The target was a gamma-glutamylcyclotransferase family protein from Bacillaceae.

Target sequence: MKLFVYGTLMTGEGNHFFLTKARRLADRARVKGDLYDTGFGYPALVRGDGDVWGELYEVTSELLPAIDELEGFRAGRNWNLYYRTTTDVITNFGLQKALVYYYNKPVQSGNKIYSGDWKARS

Starting nanobody, numbered sequentially along the chain: EVQLQESGGGLVQAGGSLRLSCAASGSTVKDVILGWYRQAPGKQREVVAVIFSLGFTIYVDSVKGRFTISRDNAKNTVYLQMNSLKPEDTAVYYCNVRSRMLGGLNEWGKGTLVTVSS

Backbone model:
Amino acid sequence: MKLFVYGTLMTGEGNHFFLTKARRLADRARVKGDLYDTGFGYPALVRGDGDVWGELYEVTSELLPAIDELEGFRAGRNWNLYYRTTTDVITNFGLQKALVYYYNKPVQSGNKIYSGDWKARS
Amino acid sequence: EVQLQESGGGLVQAGGSLRLSCAASGSTVKDVILGWYRQAPGKQREVVAVIFSLGFTIYVDSVKGRFTISRDNAKNTVYLQMNSLKPEDTAVYYCNVRSRMLGGLNEWGKGTLVTVSS
């Protein structure tokens, strides 16, 4: 399964260790959407017309539930902090379908990351 | 609020074993990610092992096959069994609990010192 990551799971970020069992497919990829800082030490991806930069990984069926737990998603729960779905990911080797986590709380316009890149949030 | 208390640290000879415990108080730890981290003198804190609520575990390569993380949800406790200890395992070991679903829970214990003599 392919997973697009844009926050704390990226290379050099605090949760990247959780992807040690995953193969990296792209060092730099992007999705359509808008990126916000939640103020809790992790970003929010929401639907929108911007570009959000990240990395693409191949994850196993065993690893995916662990990443879901890290992201605060559980299938069948009546409310989740993030929702996992499929999106188009633009890579240097073409368009790829991948899983991604969308934030499911309101965002504040003053917290928008205009670069679309969590690593460039300061 | 969750408070964490580590125990089981101490001085041990190389090749020996220790079992660390971390008791959580204040809330149940059923639906949380539990972990052990360590910090050697002059180094950054590093992850050692993590256990997810459904039992999936991740270890840093340097401890694979030697260390085992486990949890007892009835006792609100996470353990680290450390076997075949080496001098490079000498560090302060910290327990961590985290969950994004519990309002962004991320709490650390005060640490327990493990010294492995050659």

All structures and binding effects described here were predicted by computation, and none was measured.

The first candidate, V50A in CDR2, showed unchanged predicted binding. Alanine still lay against the target's F18, as valine had, despite its smaller side chain. Nearby, the target's K21 left binder residues F56 and T57 for a salt bridge with binder D61, which also put it near the like charge of binder K64. The starting sequence remained the working design.

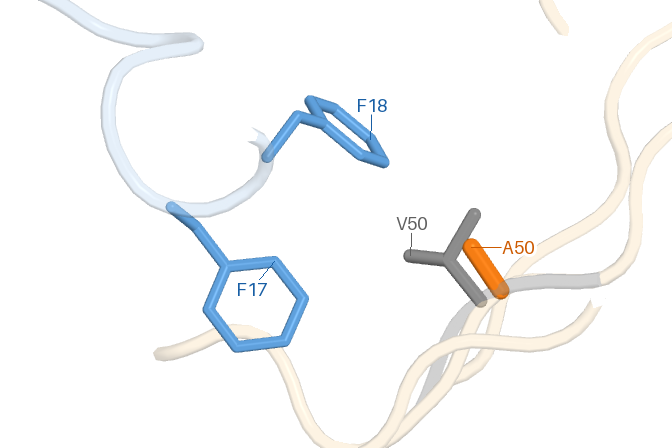
V50A is shown with the old side chain in gray, the new one in orange, and target residues F17 and F18 in blue. In every panel, a dashed line is a polar contact in that particular model; only those that persist from model to model count as bonds in the text.

V50L was expected to leave binding as it was. The longer leucine reached the target's F17 as well as F18, and the target's K21 changed partners in the same way. The position seemed to tolerate aliphatic side chains of several sizes, and valine stayed.

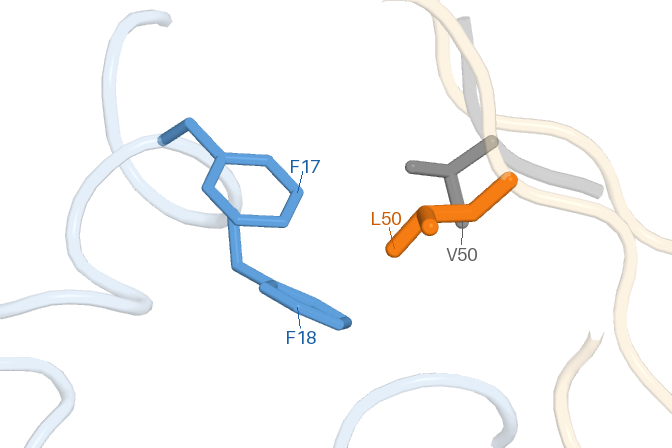
V50L is shown beside target residues F17 and F18.

With M101L in CDR3, predicted binding improved. Methionine had rested against the target's G72, R77, W79 and L81. Leucine kept G72 and R77, exchanged the others for F73 and R74, and made a backbone hydrogen bond to R77. The branched side chain may have settled differently into this target loop, though the contacts alone did not establish the cause of the gain. M101L entered the working design.

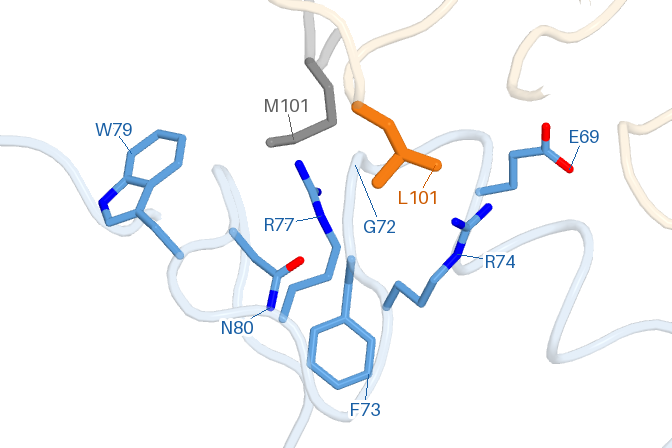
M101L is shown among target residues including G72, F73, R74, R77 and W79.

Set against the working design, G104N in CDR3 was predicted to outperform it. Glycine had made no lasting contact, whereas asparagine formed a hydrogen bond with the target's Y42. An amide is a natural partner for a tyrosine hydroxyl, and the added bond plausibly explained the improvement. The edit was carried forward.

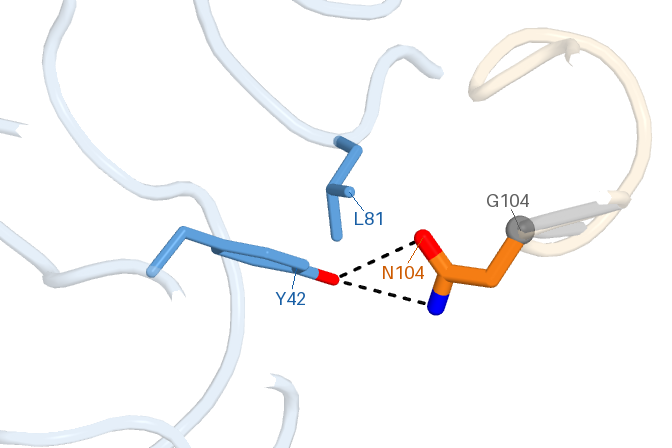
G104N is shown with the target's Y42 and L81.

The I58F candidate, edited in CDR2, showed about the same computed binding. Phenylalanine kept isoleucine's contacts with the target's helical F17 and F18 and extended to L63. Covering more of this hydrophobic surface brought no evident benefit, so the edit was left out.

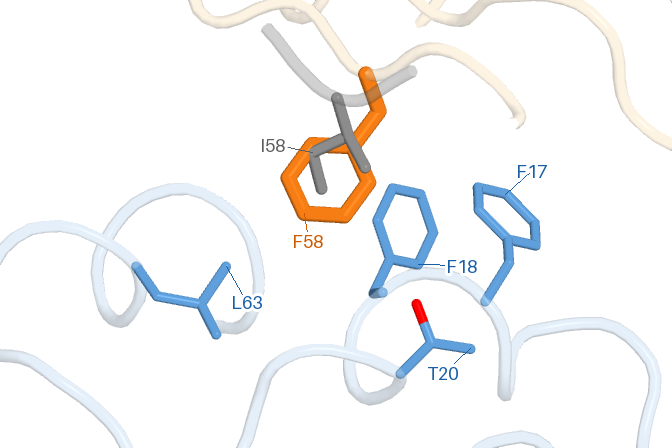
I58F is shown near target residues F17, F18, T20 and L63.

D31N in CDR1 was expected to weaken binding. Aspartate had formed a salt bridge with the target's R74, while the similarly sized but neutral asparagine only grazed target E69. The binder's L101 also lost its contacts with target F73 and R74 and its backbone hydrogen bond to R77. The missing charge was the likely cause, and D31 was retained.

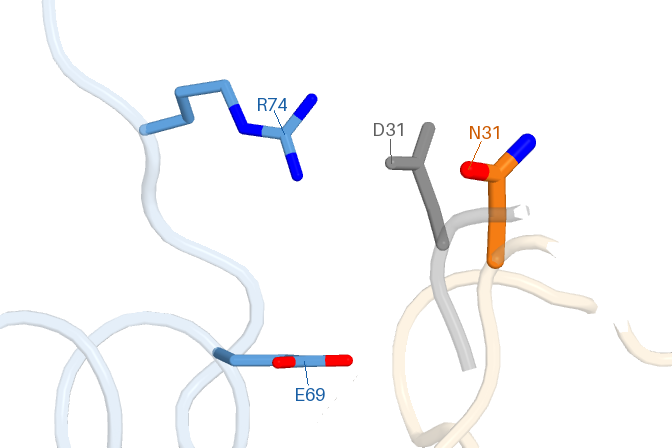
D31N is shown with the target's E69 and R74.

Under L101M, which restored the original CDR3 residue, modelled binding was preserved. Methionine gave up the target's E69, F73 and R74 and the backbone bond to R77, touching W79, N80 and L81 instead. Binder R100 gained a hydrogen bond to target T8, and binder N104 nestled against target Y42. These gains may have compensated, suggesting that leucine's earlier advantage depended on its surroundings, which now included N104. The working design kept leucine.

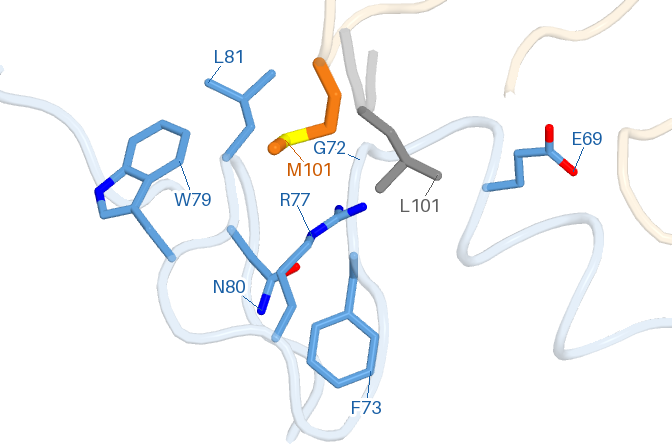
L101M is shown among target residues including G72, F73, R77, W79 and L81.

Compared with the working design, I58L came out ahead in predicted binding. Leucine held the target's F17 and F18, as isoleucine had, and added contact with K21. Because these side chains differ in branching rather than size, and the larger phenylalanine had not helped, shape probably mattered more than bulk. I58L joined M101L and G104N.

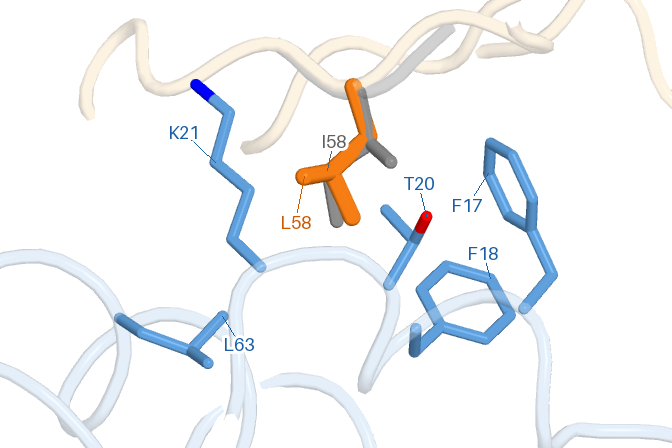
I58L is shown with target residues F17, F18, T20, K21 and L63.

D31N, tried on this updated working design, showed reduced predicted binding. The salt bridge to the target's R74 gave way to glancing contacts with E69 and R74. This time no contacts were lost elsewhere, which strengthened the inference that the charge pair itself mattered. Aspartate stayed.

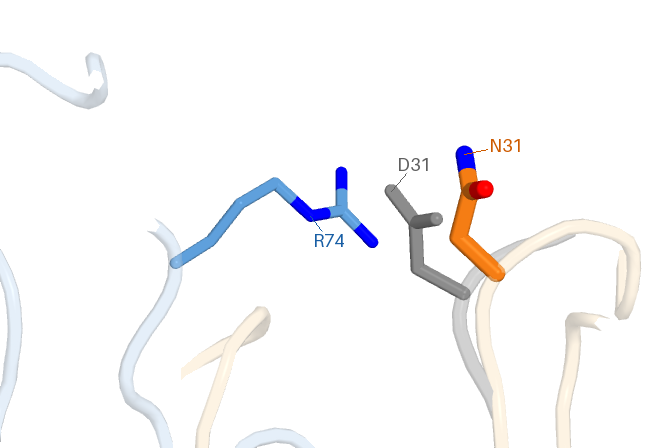
D31N is shown beside the target's R74.

G103E in CDR3 was expected to make little difference to binding. Glycine had no stable partner, and glutamate merely brushed the target's W79. The new charge formed no salt bridge, which may be why it offered nothing, and the edit was not kept.

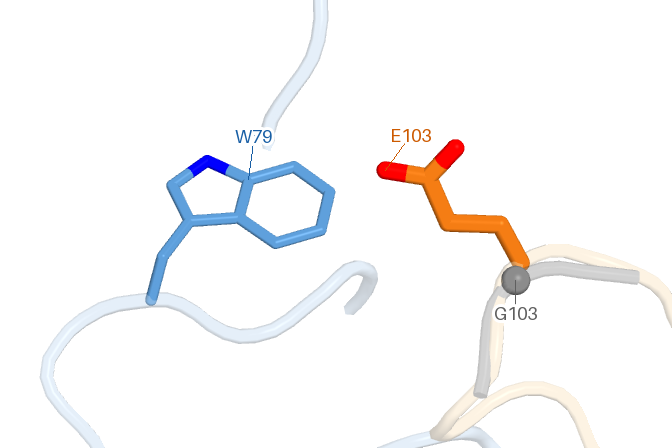
G103E is shown near the target's W79.

Computed binding held steady with F56M in CDR2. The aromatic ring had lain against the target's E62, L63 and A66, while the flexible methionine kept L63 and reached K21. A ring was apparently not essential when another nonpolar side chain took its place. Phenylalanine remained.

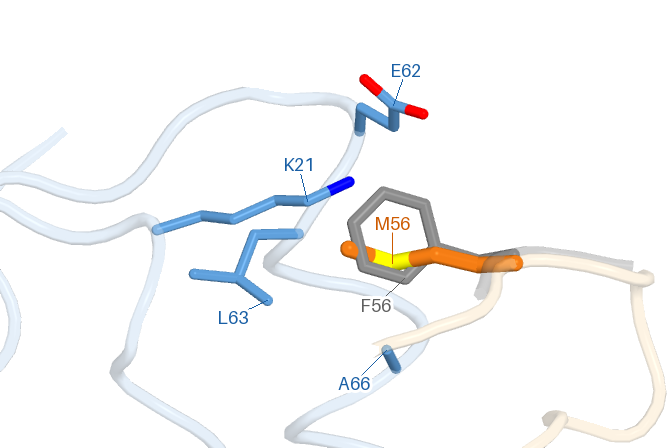
F56M is shown with target residues K21, E62, L63 and A66.

R100K in CDR3 was predicted to underperform the working design. Lysine preserved arginine's salt bridge to the target's E71 and its contacts with Y42 and L81, and even added Y82. However, the neighbouring binder residue L101 lost touch with target E69, F73 and R74. Positive charge alone seemed insufficient, perhaps because arginine's broad, flat guanidinium group helped position CDR3. Arginine was retained.

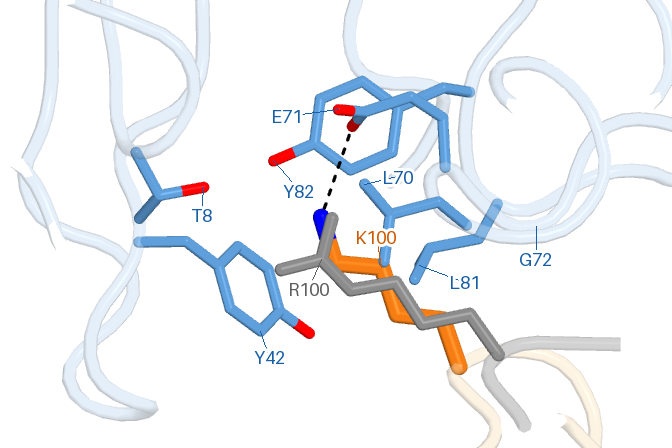
R100K is shown among target residues including Y42, E71, L81 and Y82.

The L54H candidate, edited in CDR2, showed unchanged modelled binding. Leucine had only skimmed the target's E69, whereas histidine leaned against P65 and A66. The closer contact yielded no advantage, for reasons the structure did not reveal, and leucine stayed.

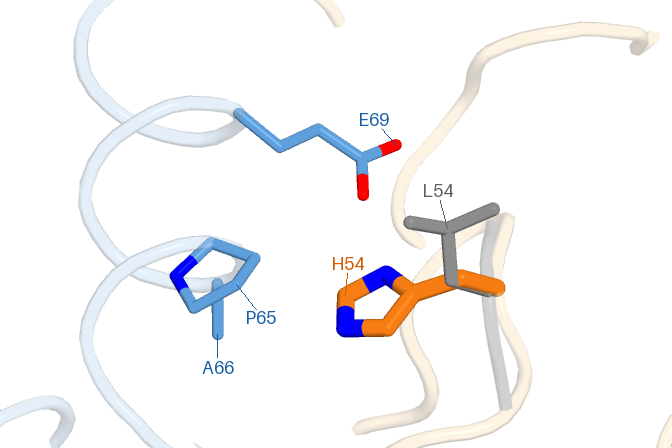
L54H is shown with the target's P65, A66 and E69.

R100Y was expected to weaken binding. The uncharged tyrosine lost the salt bridge to the target's E71 and the contact with Y42, keeping only L81. Binder N104 also lost its hydrogen bond to target Y42. A new contact between binder R98 and target F18 apparently could not offset these losses, and the edit was discarded.

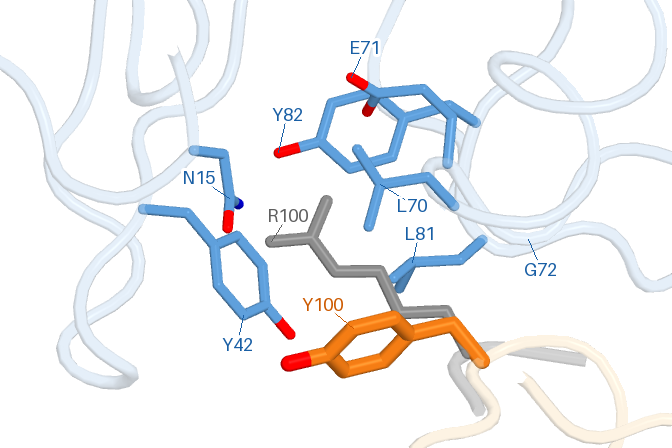
R100Y is shown among target residues including N15, Y42, E71 and L81.

With L101F, predicted binding was preserved. Phenylalanine touched the same target residues as leucine, namely E69, G72, F73, R74 and R77, but lacked the backbone hydrogen bond to R77. As with the return to methionine, this suggested that the bond was dispensable in this setting. Leucine stayed in the working design.

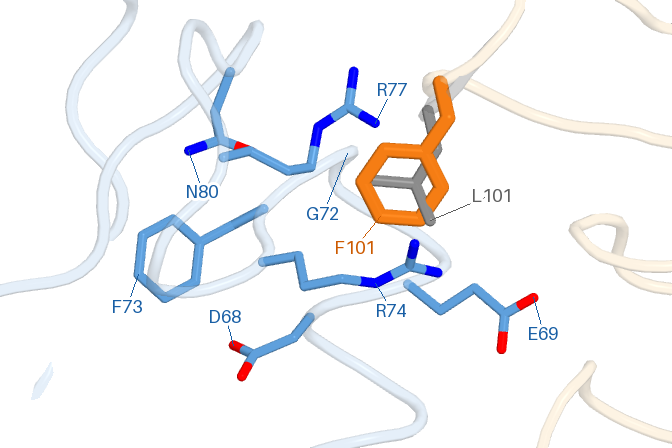
L101F is shown among target residues including E69, G72, F73, R74 and R77.

Against the working design, F52W in CDR2 fell short in computed binding. Tryptophan kept phenylalanine's contacts with the target's F18, A66 and E69 and added a hydrogen bond to the A66 backbone, but binder V50 lost contact with target F17. The larger ring may have disturbed the fit against these helical residues by more than the new bond repaid. Phenylalanine was retained.

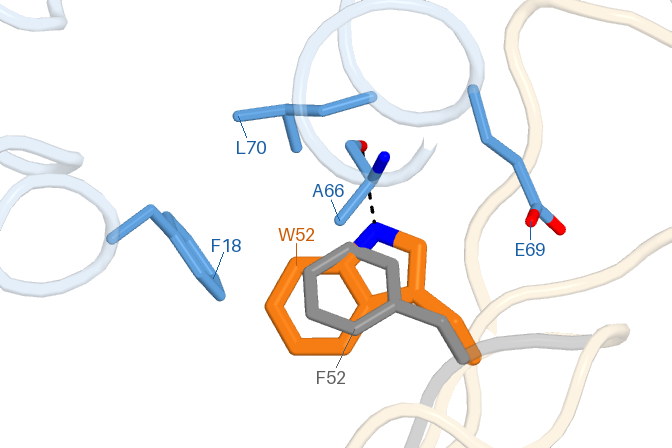
F52W is shown with target residues F18, A66, E69 and L70.

The best design overall carried I58L/M101L/G104N. It was predicted to bind far better than the starting nanobody, and its interface was modelled with confidence.

Final sequence: EVQLQESGGGLVQAGGSLRLSCAASGSTVKDVILGWYRQAPGKQREVVAVIFSLGFTLYVDSVKGRFTISRDNAKNTVYLQMNSLKPEDTAVYYCNVRSRLLGNLNEWGKGTLVTVSS

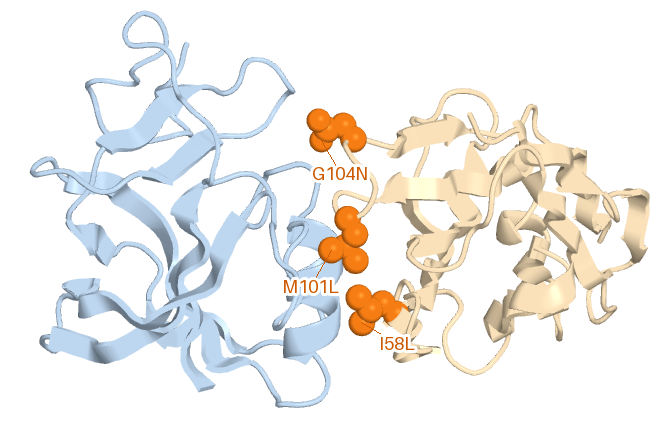
The whole final complex is shown with the target in pale blue, the binder in pale orange, and the side chains that differ from the start as orange spheres.

The predictions favored a binder that covered the target's F17, F18 and nearby helical surface with well-fitting nonpolar side chains, supplied by binder residues I33, V47, V50, F52, F56 and L58. Leucine did best among the residues tried at 58, and phenylalanine beat tryptophan at 52, while 50 and 56 tolerated other nonpolar choices. At 101, leucine suited the target loop from G72 to R77, although methionine and phenylalanine matched it in later designs.

Around this surface, the predictions favored specific polar partners on the binder: aspartate at 31 for target R74, arginine at 100 for target E71, and asparagine at 104 for target Y42. Binder S53 and R98 also formed hydrogen bonds, to target E69 and N15 respectively, but were never varied. The changes to avoid were neutralizing position 31, replacing arginine at 100 even with lysine, and enlarging the ring at 52. Extra contact alone did not reliably improve predicted binding, which appeared to depend more on matching shape and charge.